# Substitutions in a minibinder against molybdopterin synthase sulfur carrier subunit

Target sequence: MDVLYFAWVRERVGRPKDKLETDAETVRDLVNELREKEERYAAAFADLDALRVAVDQELTDFDAPLKNAREVAFFPPMTGG

Starting binder, 82 residues: PRSDRGVIQFLIILLQILAEDLKDPEVRKMAMRIINRLRKNGKLERVKGFHGELINIFLGDESKAEKIKAAKKFLKRLKKVL

The site on the sulfur carrier subunit centres on a hydrophobic strand surface formed by L4, F6, A54, A73 and F75. Around it lie the target's D56–L59 loop, its helical R10 and its M78–G81 tail. Binder helix 1 reaches from the loop across the strands to the tail, while helix 3 meets target Q57, L4, F6 and P16.

All structures and outcomes here are computed predictions, untested by experiment. Each trial alters the parent, meaning the best design so far. Substitutions always refer to binder positions.

## Trial 1: V7K

The bottom line on V7K is improved predicted binding. In helix 1, valine rests against target E58. Lysine keeps that contact and adds a hydrogen bond to the backbone of target D56. A positive side chain plausibly suits this acidic loop, and K7 is carried forward.

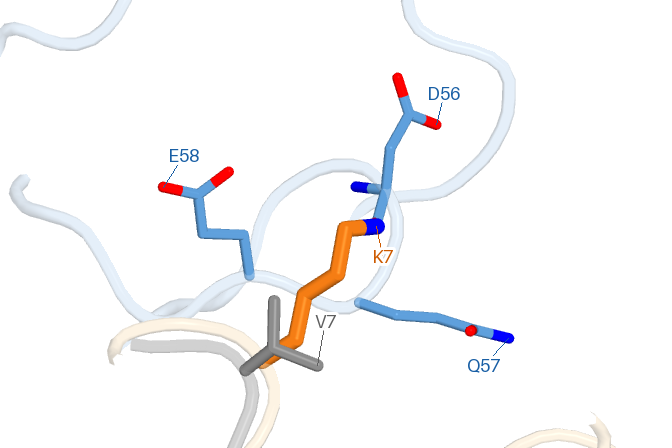
V7K, with the old side chain in gray, the new one in orange and target D56, Q57 and E58 in blue. Here and below, any dashes link polar atoms that lie close in one sampled model; the text counts only contacts that most of the models share.

## Trial 2: D21L

What D21L does to predicted binding, relative to the parent, is reduce it. The helix 1 aspartate forms a salt bridge with target R10, whereas leucine finds no lasting partner. Losing the charge pair may explain the drop, though binder Q16 also loses its hydrogen bond to the target G80 backbone.

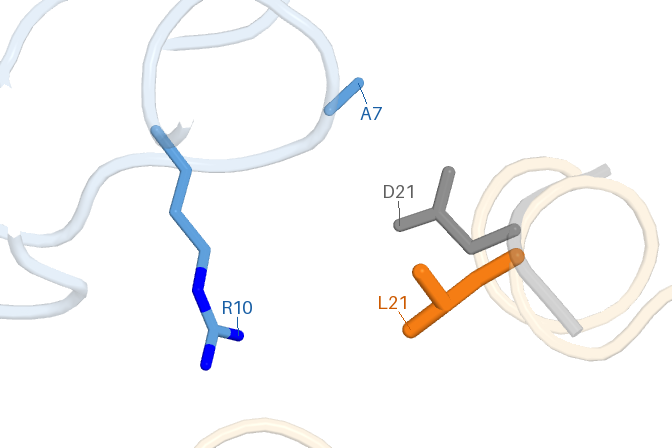
D21L beside target A7 and R10.

## Trial 3: F10R

As far as modelled binding goes, F10R is severely detrimental. The helix 1 phenylalanine sits among target A54, Q57, A73 and F75. With arginine, the binder cannot be placed reliably, so its new contacts are unknown. This largely nonpolar patch probably accommodates a charge poorly.

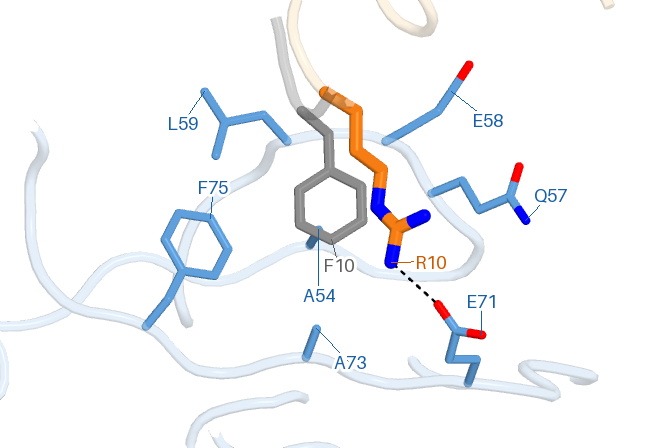
F10R with target residues including A54, Q57, A73 and F75.

## Trial 4: L59F

With the parent as the baseline, L59F lowers predicted affinity. The helix 3 leucine touches target L4, P16 and K17. Phenylalanine trades K17 for target F6, and the bond from binder Q16 to target G80 disappears. The rigid, larger ring may fit this edge less well.

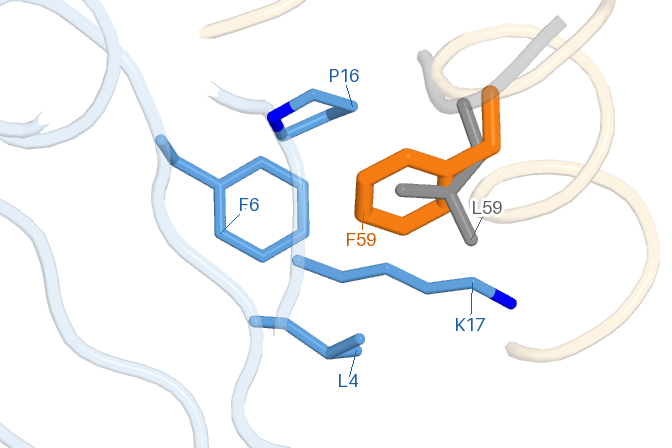
Binder L59F near target L4, F6, P16 and K17.

## Trial 5: E20W

For E20W, the prediction comes down to poorer binding. The helix 1 glutamate only grazes target M78, and tryptophan makes no stable contact, so its bulk appears to buy nothing. Binder Q16 again loses its bond to target G80, but the contacts offer no firm explanation.

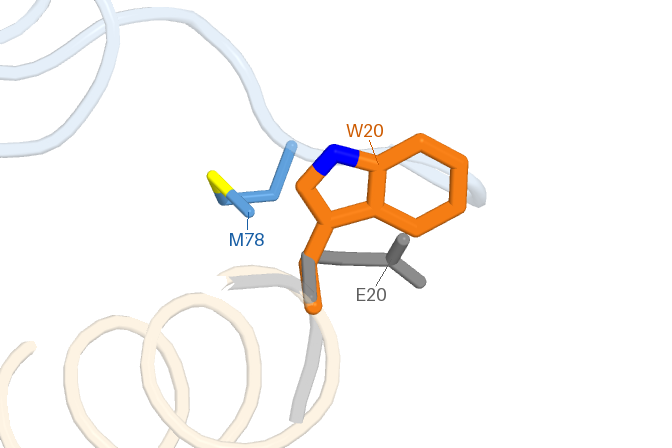
E20W next to target M78.

## Trial 6: R39K

R39K does essentially nothing to predicted binding. The helix 2 arginine brushes target G80 and G81, while lysine hydrogen-bonds to the G80 backbone. Binder Q16 switches its bond from target G80 to T79. These rearrangements bring no evident advantage, and R39 stays.

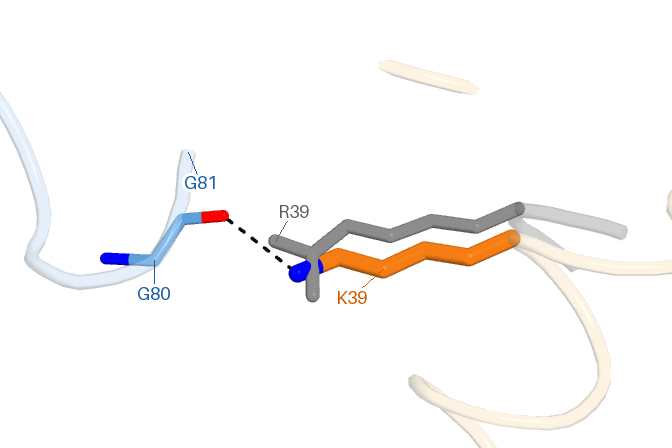
R39K beside target G80 and G81.

## Trial 7: G6R

For binding the target, G6R is predicted to be beneficial. The helix 1 glycine makes a backbone-to-backbone hydrogen bond with target L59. Arginine preserves it, lies against target E58 and forms a salt bridge there, the likely source of the gain. Binder Q16 also shifts from target G80 to T79. The parent now carries G6R/V7K.

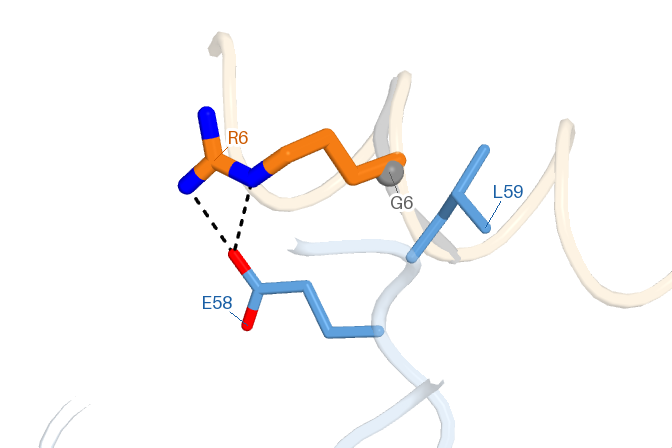
G6R with target E58 and L59.

## Trial 8: F10N

Against the new parent, F10N lowers computed affinity. Of the ring's partners, asparagine keeps only target Q57, giving up A54, A73 and F75. A backbone hydrogen bond from binder F58 to target R10 also goes. Together with F10R, this suggests that the patch needs a large hydrophobic side chain.

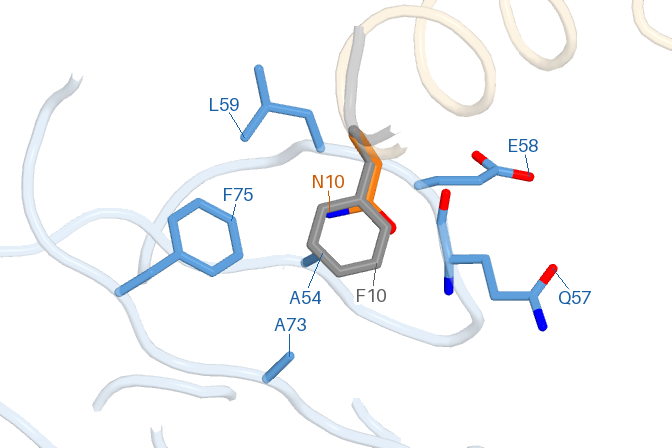
F10N with target residues including A54, Q57, A73 and F75.

## Trial 9: G52A

The upshot of G52A is unaffected predicted binding. Both residues make only glancing contact with target Q57 from helix 3. Binder Q16 and R39 lose hydrogen bonds to the backbones of target T79 and G80, respectively, at no apparent cost. G52 stays.

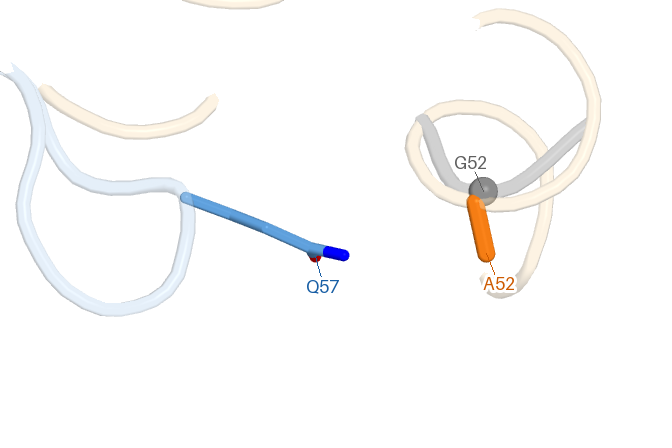
G52A next to target Q57.

## Trial 10: F58I

What F58I does to modelled binding is improve it. Both helix 3 residues contact target F6 and make a backbone hydrogen bond to target R10. Next door, binder L59 gains target F6 and leaves K17. The smaller isoleucine may let this stretch settle more snugly around F6. The parent becomes G6R/V7K/F58I.

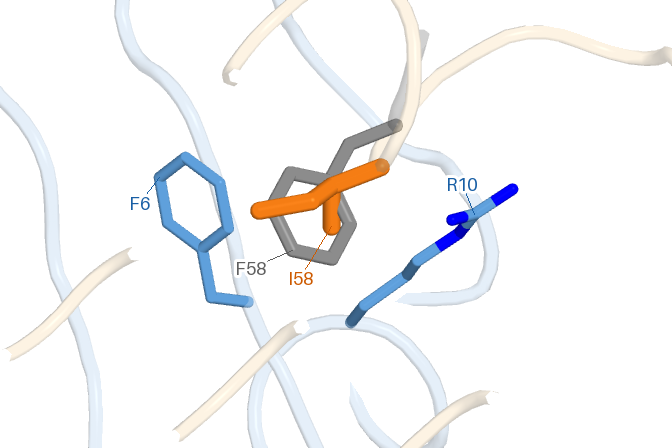
F58I with target F6 and R10.

## Trial 11: R39K

In terms of expected binding, R39K is neutral in this parent. Arginine skims target G80 and G81, and this time lysine has no persistent target contact. That light touch on the tail seems dispensable.

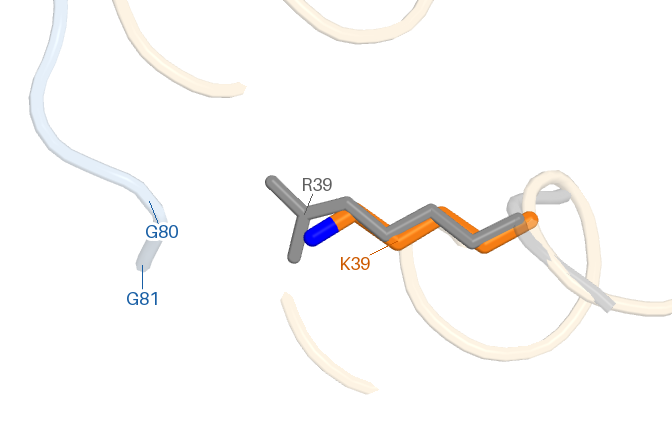
R39K near target G80 and G81.

## Trial 12: R39Y

R39Y keeps predicted affinity at the parent's level. Tyrosine gives up arginine's faint contact with the target's tail. Elsewhere, binder D21 regains its salt bridge with target R10, which the current parent lacks, and binder Q16 loses its bond to target T79.

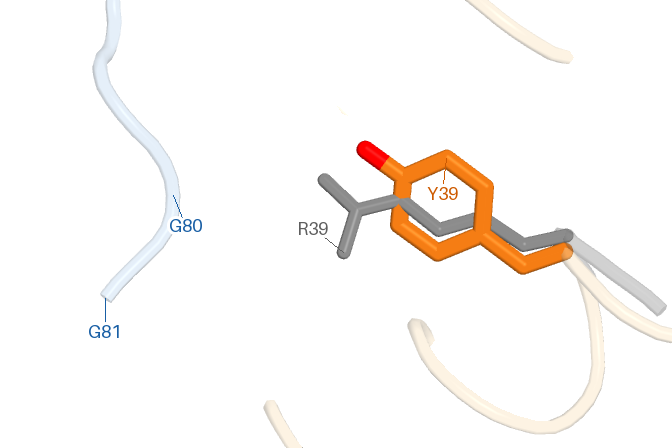
R39Y near target G80 and G81.

## Trial 13: Q9A

The bottom line on Q9A is unchanged computed binding. Alanine touches target L59 from helix 1, as glutamine does, suggesting that the amide contributes little.

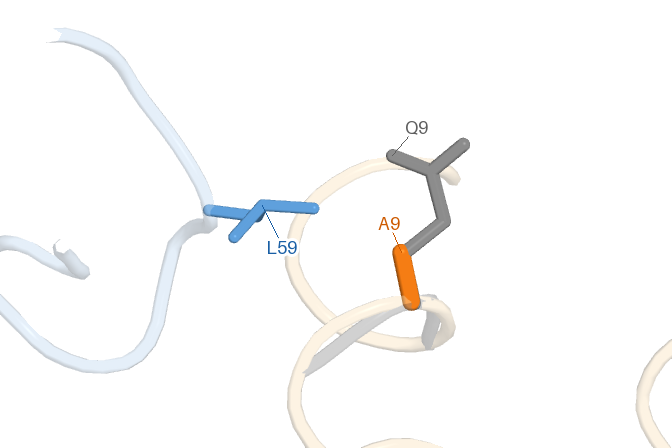
Q9A beside target L59.

## Trial 14: L59I

Relative to the parent, L59I has essentially no predicted effect on binding. Leucine contacts target L4, F6, R10 and P16, while isoleucine retains F6 and P16. The salt bridge between binder D21 and target R10 also returns. Either aliphatic residue appears adequate, and the parent keeps leucine.

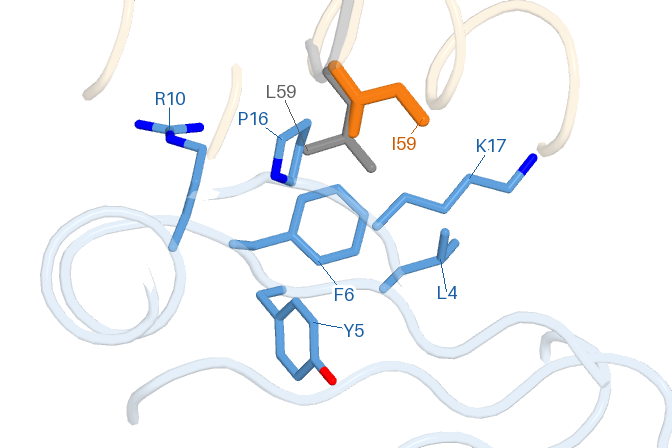
Binder L59I with target residues including L4, F6, R10 and P16.

## Trial 15: Q16L

As far as predicted binding goes, Q16L is neutral. The helix 1 glutamine lies against target M78 and hydrogen-bonds to the T79 backbone. Leucine cannot make that side-chain bond, but keeps M78 and adds contact with target G80.

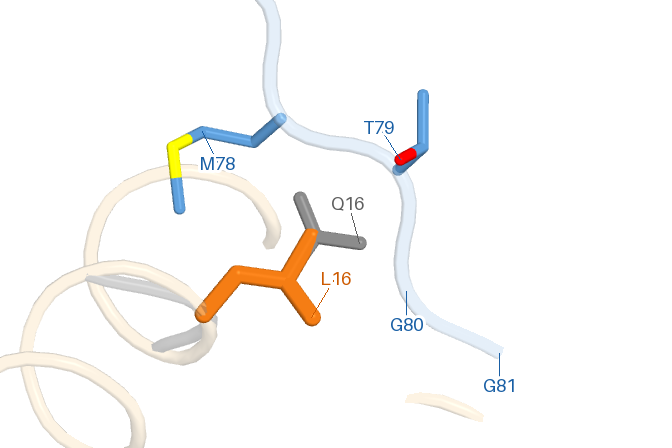
Q16L alongside target M78, T79, G80 and G81.

## Trial 16: I17V

With the parent as the baseline, I17V leaves modelled affinity level. The helix 1 isoleucine meets target F6, F75 and M78. The shorter valine loses F75, but its remaining hydrophobic contacts seem sufficient.

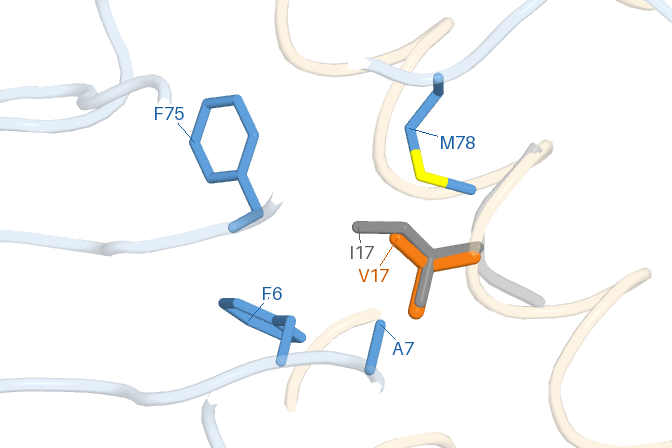
I17V among target F6, A7, F75 and M78.

## Trial 17: Q16S

For Q16S, the prediction amounts to unaffected binding. Serine maintains contact with target M78 without glutamine's bond to T79. As with Q16L, this hydrogen bond appears optional.

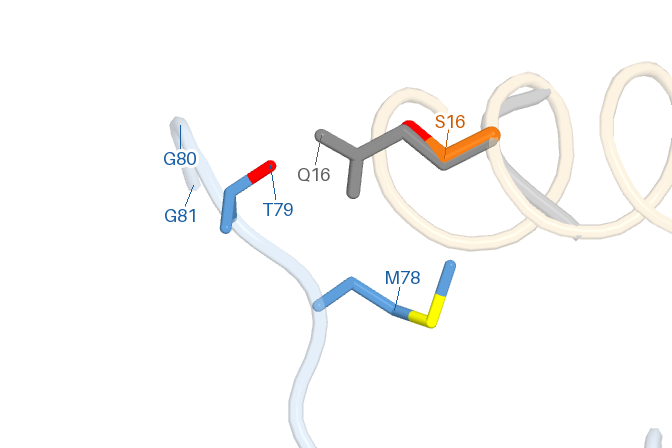
Q16S alongside target M78, T79, G80 and G81.

## Trial 18: E20W

In this parent, E20W does essentially nothing to expected binding. Glutamate and tryptophan both just graze target M78, and E20 stays. The same substitution is unfavorable in trial 5, so its effect may depend on the background, though the contacts do not show why.

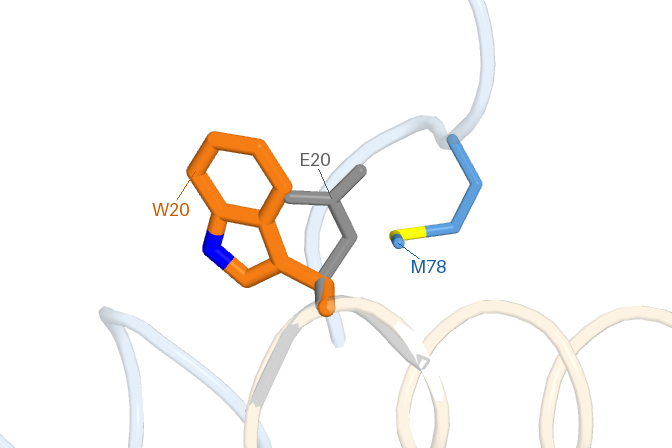
E20W beside target M78.

## Final design: G6R/V7K/F58I

The best design overall: PRSDRRKIQFLIILLQILAEDLKDPEVRKMAMRIINRLRKNGKLERVKGFHGELINIILGDESKAEKIKAAKKFLKRLKKVL

Its predicted binding is far better than that of the start, and its interface is modelled with confidence. Binder S3, R6 and K7 converge on target E58, although K7 no longer shows its hydrogen bond to target D56. Binder K67 in helix 4 lies near target R10, a possible repulsion that no trial examines.

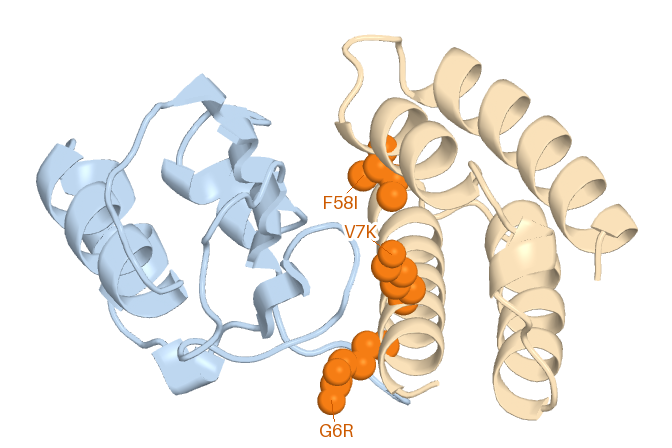
The final complex, with the target in pale blue, the binder in pale orange and the G6R/V7K/F58I side chains as orange spheres.

## What this target wants from a binder

The predictions favor a hydrophobic centre with positive charge beside the target's acidic loop. On binder helix 1, that means phenylalanine at position 10 over target A54, A73 and F75, with arginine at 6 and lysine at 7 near target E58. Binder I13, L14 and I17 extend the nonpolar face, with valine tolerated at 17. On helix 3, the predictions favor branched aliphatic residues near target F6: isoleucine at 58, and leucine or isoleucine at 59.

Binder positions 9, 16, 39 and 52 tolerate the substitutions tried, and hydrogen bonds to the target's tail appear to matter little. The predictions argue most strongly against arginine at binder position 10, and also against asparagine there, phenylalanine at 58 or 59, and leucine in place of D21, even though the D21 salt bridge is intermittent. Tryptophan at binder position 20 is neutral at best.